# A nanobody against catechol 2,3-dioxygenase

The target is a bacterial protein annotated as catechol 2,3-dioxygenase, an enzyme that opens the aromatic ring of catechol.

Target sequence: MHRWYARPVLFVSDVNRALHFYTDMLGFKRAWHEGDGQGKVCQVDRAGCEIILYEDAGRRDKGRLFVELTREGIAEFKREIAERSIPSKKSWWGYDVIQIDDPDDNELLFPLADGDDEASHAA

Starting nanobody: QVQLQESGGGLVQAGGSLRLSCVASGRTISDDIMVWFRQAPGKERKFVAAIWDESLFYAESVKGRFTISRDNAKNTVHLQMNSLKPEDTAVYYCHSNDLNSKKHYWGKGTQVTVSS

Backbone model:
């Protein structure tokens, strides 16, 4: 069975500010940044989650991305949220979700279901 | 108005124990991420311990000596500090991460001084 692969593009008003948030607050690593680090587009990666950050100050669209973690990933991320005092919101999507907004109000949604059930991870 | 009030600090000899309490008013904290931070003179504020539902987290420097707990009936979080060392000397702050509003609340802090 073939798996499709996608990388979301999130629009930001300041790519350097967004890059700082994703790397320093959320623990992503910079994968590349065009123009030898001076351009308006970069990618951040963490544990197979790959997000393109695209600077376009005129856009007002909010991105929304579900980021599904393993049981161990949820535990690690909860520790990080507590330690770094990451602003977070609990939302209900038929299950509990932690929502974190980036500086441009793009929404990252982390399901809190922590079982080995593949169905809970697919939601 | 939400308020967090720490108590239980003071002067104690090395090897001694203290129990800090943080009482919340203005909202129920049973569903919050509750955290203790500490700040030594001239240093950055540092994470000590957290409780989130049934998950407990501790800084490496306090594991085995400190225990965080929550008493939801009294809307209170505790930090039991045993085997205290001079390097534990700091102002201890209670912190609440309100997962309904994304707001953070801080207490005013309580001084812990550990003498050799």
């Amino acid at each position: 069975m073939h798996r499709w692969y996608a990388r979301p593009v999130l629009f930001v008003s300041d790519v350097n500010r967004a890059l700082h948030f994703y790397t320093d607050m959320l623990g992503f690593k910079r994968a590349w940044h065009e123009g030898d680090g001076q351009g308006k587009v970069c990618q951040v990666d963490r544990a197979g989650c790959e997000i393109i950050l695209y600077e376009d100050a005129g856009r007002r669209d909010k991105g929304r991305l579900f980021v599904e973690l393993t049981r161990e990933g949820i535990a690690e991320f909860k520790r990080e949220i507590a330690e770094r005092s990451i602003p977070s919101k609990k939302s209900w999507w038929g299950y509990d979700v932690i929502q974190i907004d980036d500086p441009d109000d793009n929404e990252l949604l982390f399901p809190l279901a922590d079982g080995d059930d593949e169905a809970s991870h697919a939601a | 108005q939400v308020q967090l009030q720490e108590s239980g600090g003071g002067l104690v000899q090395a090897g001694g124990s203290l129990r800090l309490s943080c009482v919340a008013s203005g909202r129920t904290i049973s569903d919050d991420i509750m955290v203790w931070f500490r700040q030594a003179p001239g240093k950055e504020r540092k994470f000590v311990a957290a409780i989130w539902d049934e998950s407990l987290f501790y800084a490496e420097s306090v594991k085995g000596r400190f225990t965080i707990s929550r008493d939801n009936a009294k809307n209170t979080v505790h930090l039991q500090m045993n085997s205290l060392k001079p390097e534990d000397t700091a102002v201890y702050y209670c912190h609440s991460n309100d997962l309904n509003s994304k707001k953070h609340y801080w207490g005013k802090g309580t001084q812990v001084t550990v003498s050799s």

The site runs from a helix bearing Lys78, Arg79, Ile81, Ala82 and Glu83, through the loop from Ser85 to Ser88, into a strand carrying Lys89 and Lys90, with Ile98 nearby. The nanobody's CDR1 and CDR2 face the helix, while CDR3 follows the loop and strand. Numbering is sequential along each chain, without an antibody scheme.

All structures and binding effects here are computed predictions, not measurements. Each trial mutates the parent, the best nanobody so far.

## Trial 1: p.Ser55Arg + p.Ala59Gly

In CDR2, Ser55 hydrogen-bonds to target Lys78, and Ala59 grazes Arg79. The variant is a far poorer predicted binder, with no reliable pose. Arginine may be repelled by this basic helix, or glycine may loosen the backbone.

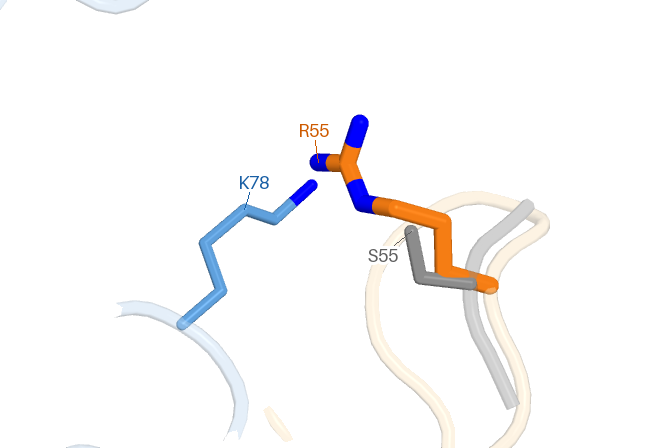
Binder p.Ser55Arg laid onto the parent's pose near Lys78, with the old side chain gray, the new one orange and target residues blue. Each close-up shows one of several predicted models, with close polar atoms joined by dashes; the text goes by what most predictions agree on, which may be fewer bonds.

## Trial 2: p.Val35Met + p.Leu99Glu

CDR1 Val35 rests on target Ala82. CDR3 Leu99 lies against target Ser88 and Ile98 and forms a backbone-to-backbone hydrogen bond with Lys90. Together the mutations give a much poorer predicted binder that cannot be placed with confidence. Methionine may crowd the helix, or glutamate may resist burial despite the nearby lysines.

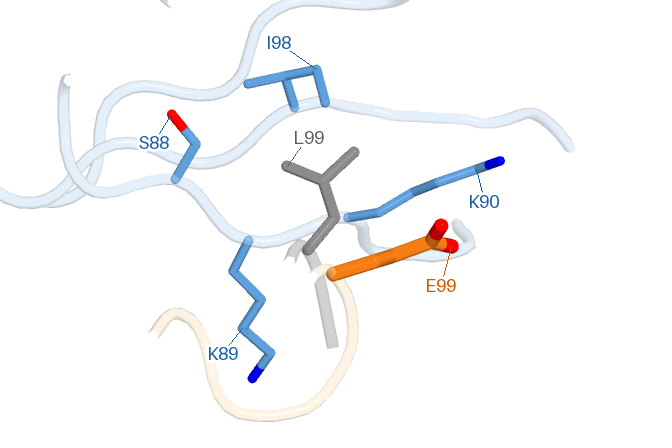
Binder p.Leu99Glu laid onto the parent's pose beside target Ser88, Lys89, Lys90 and Ile98.

## Trial 3: p.Asn100Asp

Asn100 in CDR3 only brushes target Lys89. Predicted binding is essentially unchanged. Aspartate stays equally peripheral, so its charge apparently finds no useful partner.

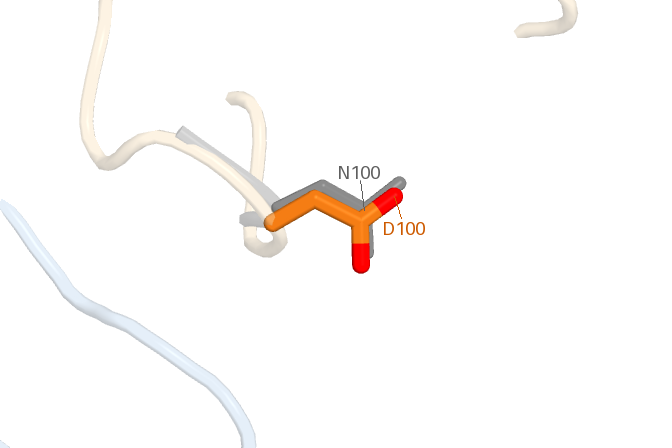
Binder p.Asn100Asp, with no target residue close enough to draw.

## Trial 4: p.Phe57Trp + p.His104Glu

CDR2 Phe57 lies across target Lys78 and Arg79, and CDR3 His104 against Ser85 and Pro87. The variant is neither a better nor a poorer predicted binder. Tryptophan extends to Ala82, but glutamate barely reaches Ser85, and the hydrogen bonds from binder Ser55 and Tyr58 disappear. Gains and losses may cancel.

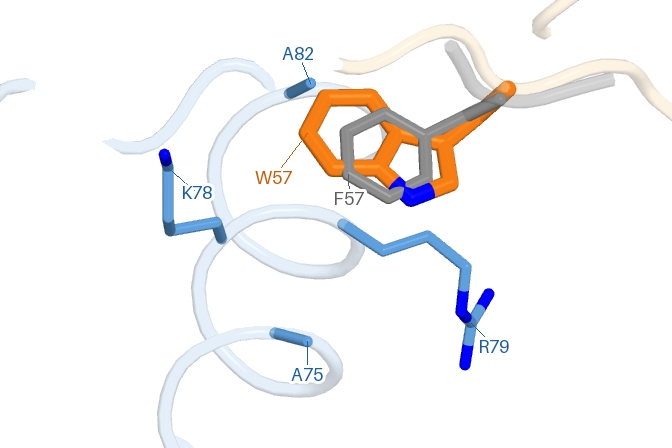
Binder p.Phe57Trp with target Ala75, Lys78, Arg79 and Ala82.

## Trial 5: p.Trp52Gln

Trp52 in CDR2 covers target Lys78, Ile81 and Ile98. The glutamine variant is a far poorer predicted binder, and no dependable pose emerges. Two isoleucines and a lysine's hydrocarbon stem form a greasy patch, which a flexible amide probably covers badly.

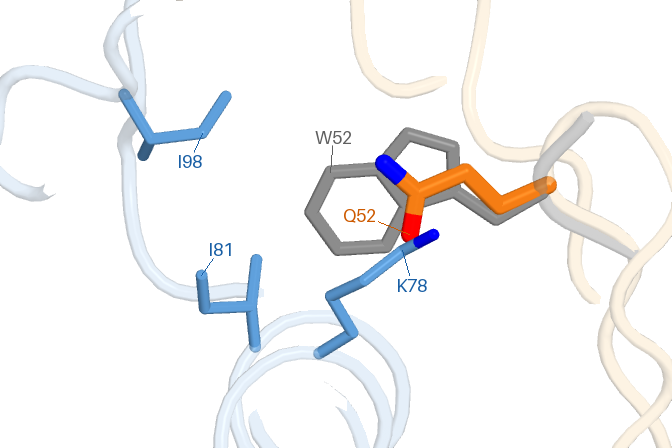
Binder p.Trp52Gln laid onto the parent's pose at target Lys78, Ile81 and Ile98.

## Trial 6: p.Trp52Ile

Isoleucine now replaces the same ring over target Lys78, Ile81 and Ile98. The result is a much poorer predicted binder with an uncertain placement. Hydrophobicity alone seems insufficient: a short, branched side chain lacks the ring's reach and flat face.

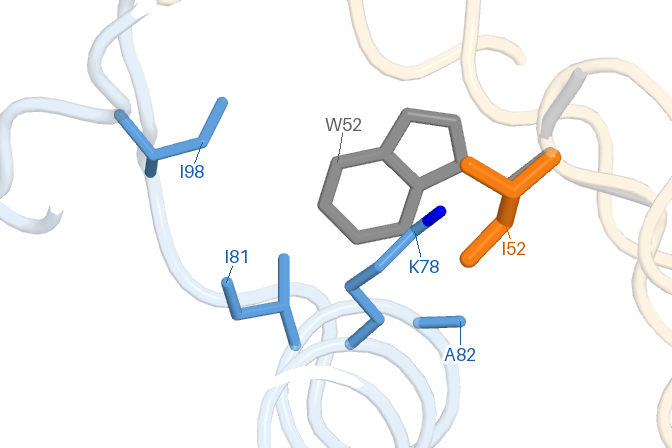
Binder p.Trp52Ile laid onto the parent's pose near target Lys78, Ile81, Ala82 and Ile98.

## Trial 7: p.Asn97Gln + p.Lys102Ala

In CDR3, Asn97 hydrogen-bonds to the backbone of target Ile86. Lys102 leans on Ser88 and Lys89 and forms a salt bridge with target Asp101. This variant is a better predicted binder and becomes the parent.

Gln97, one methylene longer, bonds to the backbones of both Ile86 and Ser88, while Ala102 settles on Pro87. A closer fit to the loop may outweigh the lost salt bridge, though neither mutation can be credited alone.

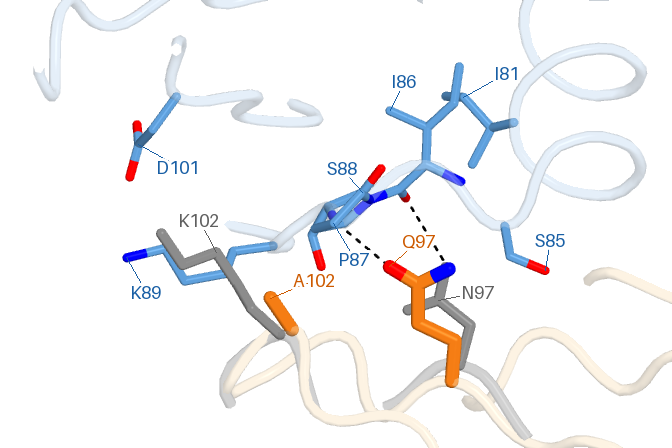
Binder p.Asn97Gln + p.Lys102Ala with the target stretch from Ser85 to Lys89, plus Ile81 and Asp101.

## Trial 8: p.Trp52Phe + p.Ala59Ser

Trp52 spans target Lys78, Ile81 and Ile98, while Ala59 skims Arg79. The pair leaves predicted binding about level, and the parent stays. Phenylalanine keeps all three contacts, and serine remains marginal. Elsewhere, binder Asp53 gains a salt bridge to Lys90, and CDR3 adds packing on Pro87 and Lys90. Given trials 5 and 6, an aromatic ring appears to be what position 52 needs.

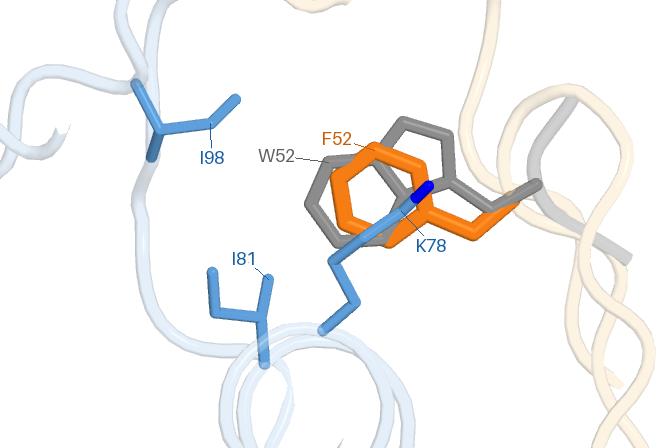
Binder p.Trp52Phe against target Lys78, Ile81 and Ile98.

## Trial 9: p.Leu99Tyr

In the current parent, Leu99 touches target Ser88 and bonds to the Lys90 backbone. Tyrosine makes a poorer predicted binder. It keeps that bond and spreads over Ser88, Lys89 and Lys90, while binder His104 gains a bond to the Ser85 backbone. These added contacts do not explain the decline.

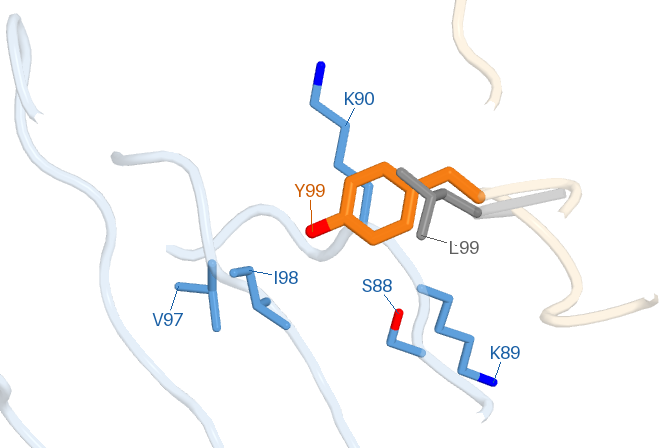
Binder p.Leu99Tyr with target Ser88, Lys89, Lys90, Val97 and Ile98.

## Trial 10: p.Ala102Ser

Ala102 sits against target Pro87. With serine, the design is a comparable predicted binder. A hydrogen bond to the Ser88 backbone replaces the proline contact, apparently an even trade.

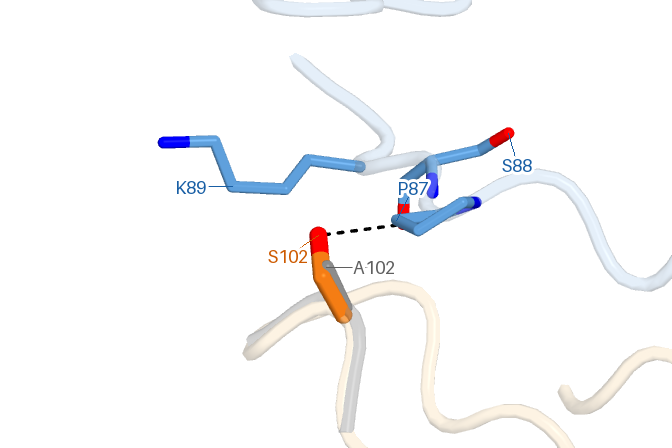
Binder p.Ala102Ser near target Pro87, Ser88 and Lys89.

## Trial 11: p.Ser55Ala

The Ser55 hydroxyl hydrogen-bonds to target Lys78. Removing it makes little difference to predicted binding. Alanine has no lasting target contact, and binder Lys63 comes near the like-charged Arg79. The serine bond seems dispensable, perhaps because water serves the lysine equally well.

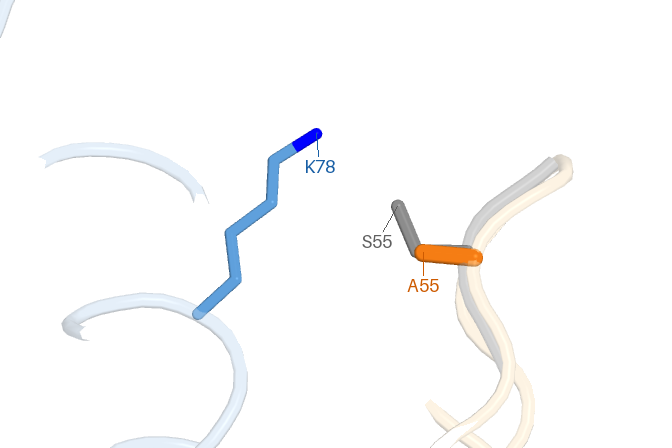
Binder p.Ser55Ala beside target Lys78.

## Trial 12: p.Asp98Asn + p.Leu99Ile

Binder Asp98 hardly meets target Ser88, whereas Leu99 packs against it and bonds to the Lys90 backbone. A far poorer predicted binder results. Asn98 stays marginal, and Ile99 keeps the backbone bond but shifts its packing from Ser88 to Lys90. Binder Lys63 again approaches Arg79. Isoleucine's branching near the backbone may fit badly, or losing a negative charge may hurt beside this basic surface.

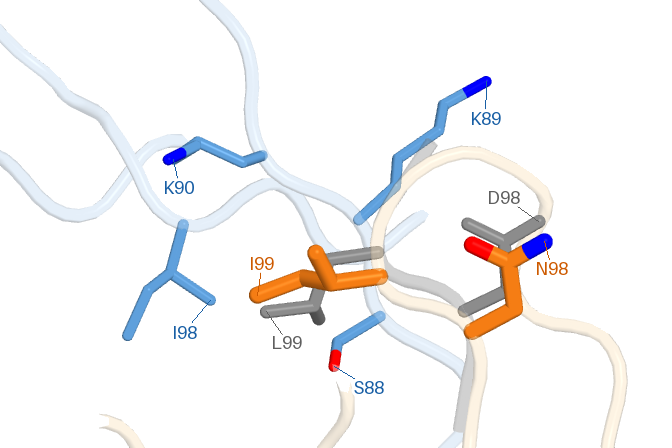
Binder p.Asp98Asn + p.Leu99Ile with target Ser88, Lys89, Lys90 and Ile98.

## Trial 13: p.Val35Leu + p.Tyr58Trp

Val35 now only grazes target Ala82, and CDR2 Tyr58 makes a backbone hydrogen bond with Arg79. The double mutant is a much poorer predicted binder.

Leu35 presses on Ala82 and Trp58 keeps the bond, but binder Ile33 leaves Ala82. Gln97 loses both bonds to the loop backbone and, along with binder His95, bonds to Ser85 instead. Extra bulk at either mutated position may push the nanobody out of register.

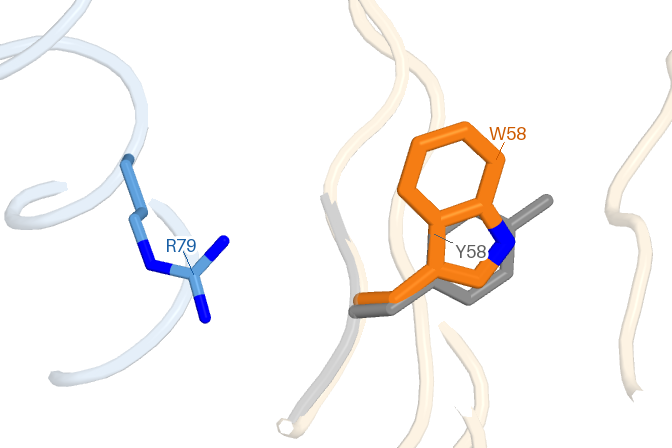
Binder p.Tyr58Trp next to target Arg79.

## Trial 14: p.Gln97Tyr

Gln97 bonds to the backbones of target Ile86 and Ser88. The tyrosine variant is a poorer predicted binder. Its ring lies on Pro87 and Ser88 and the Ser88 bond persists, but the Ile86 bond and binder Ala102's contact with Pro87 are lost. Leu99 regains target Ile98, evidently without compensating. A slim amide, able to both donate and accept hydrogen bonds, probably suits this loop better.

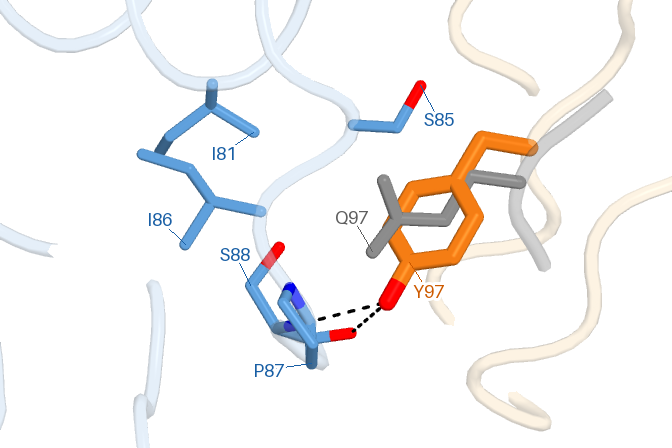
Binder p.Gln97Tyr with target Ile81, Ser85, Ile86, Pro87 and Ser88.

## Trial 15: p.Ala102Pro

Proline replaces the alanine resting on target Pro87. Predicted binding holds roughly steady, so the parent is retained. Pro102 contacts Lys89 and Leu99 adds packing on Lys90, while Gln97 loses its Ser88 bond. Position 102 seems to accept several small residues.

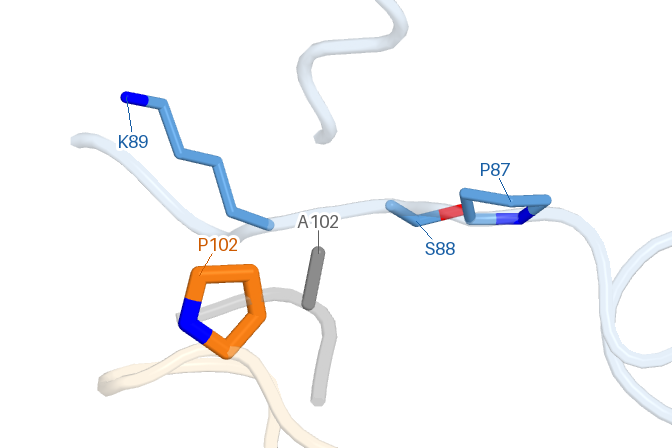
Binder p.Ala102Pro near target Pro87, Ser88 and Lys89.

## Trial 16: p.His104Gln

His104 now packs against target Ser85 alone. Glutamine yields a better predicted binder and is carried forward. It preserves that packing and adds a hydrogen bond to the Ser85 backbone, while Gln97 gains contact with Pro87. Its amide can donate to a backbone carbonyl, which the glutamate of trial 4 cannot, and this may explain the gain.

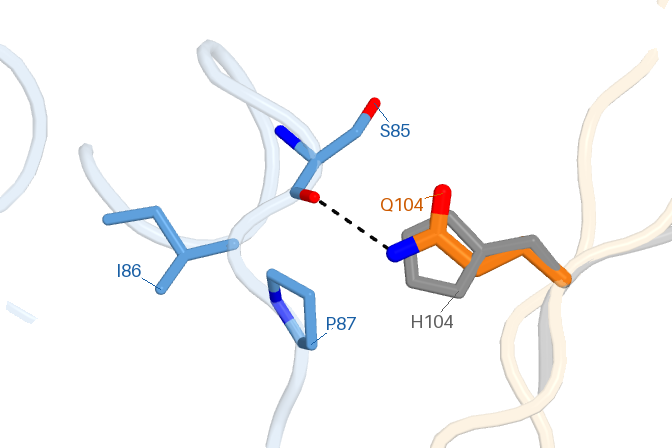
Binder p.His104Gln with target Ser85, Ile86 and Pro87.

## What the target wants

The best design carries p.Asn97Gln + p.Lys102Ala + p.His104Gln. It is a far better predicted binder than the starting nanobody, with a confidently modelled interface.

Final nanobody: QVQLQESGGGLVQAGGSLRLSCVASGRTISDDIMVWFRQAPGKERKFVAAIWDESLFYAESVKGRFTISRDNAKNTVHLQMNSLKPEDTAVYYCHSQDLNSAKQYWGKGTQVTVSS

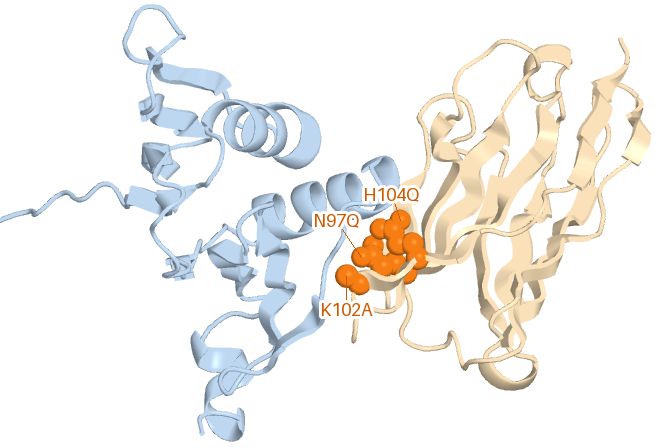
The final complex, with the target pale blue, the binder pale orange and side chains that differ from the start as orange spheres.

At the helix, the predictions favor an aromatic residue at binder position 52, covering target Lys78, Ile81 and Ile98; glutamine and isoleucine are poor substitutes. Binder Phe57 lies over Lys78 and Arg79, Tyr58 makes a backbone bond with Arg79, Ile33 and Val35 meet Ala82, and framework Phe47 meets Glu83. Enlarging residue 35 looks risky, although it is only tested alongside other mutations.

Along the loop and strand, the predictions favor glutamines at binder positions 97 and 104 to bond with the target backbone, a small residue at 102, and leucine at 99, whose backbone pairs with Lys90. Tyrosine is best avoided at 97 and 99. Arginine at 55, asparagine at 98 and glutamate or isoleucine at 99 are suspect, though each appears only in a pair. Extra contacts alone do not assure better predicted binding: this site appears to prefer a flat ring on its hydrophobic patch and neutral amides along its exposed backbone.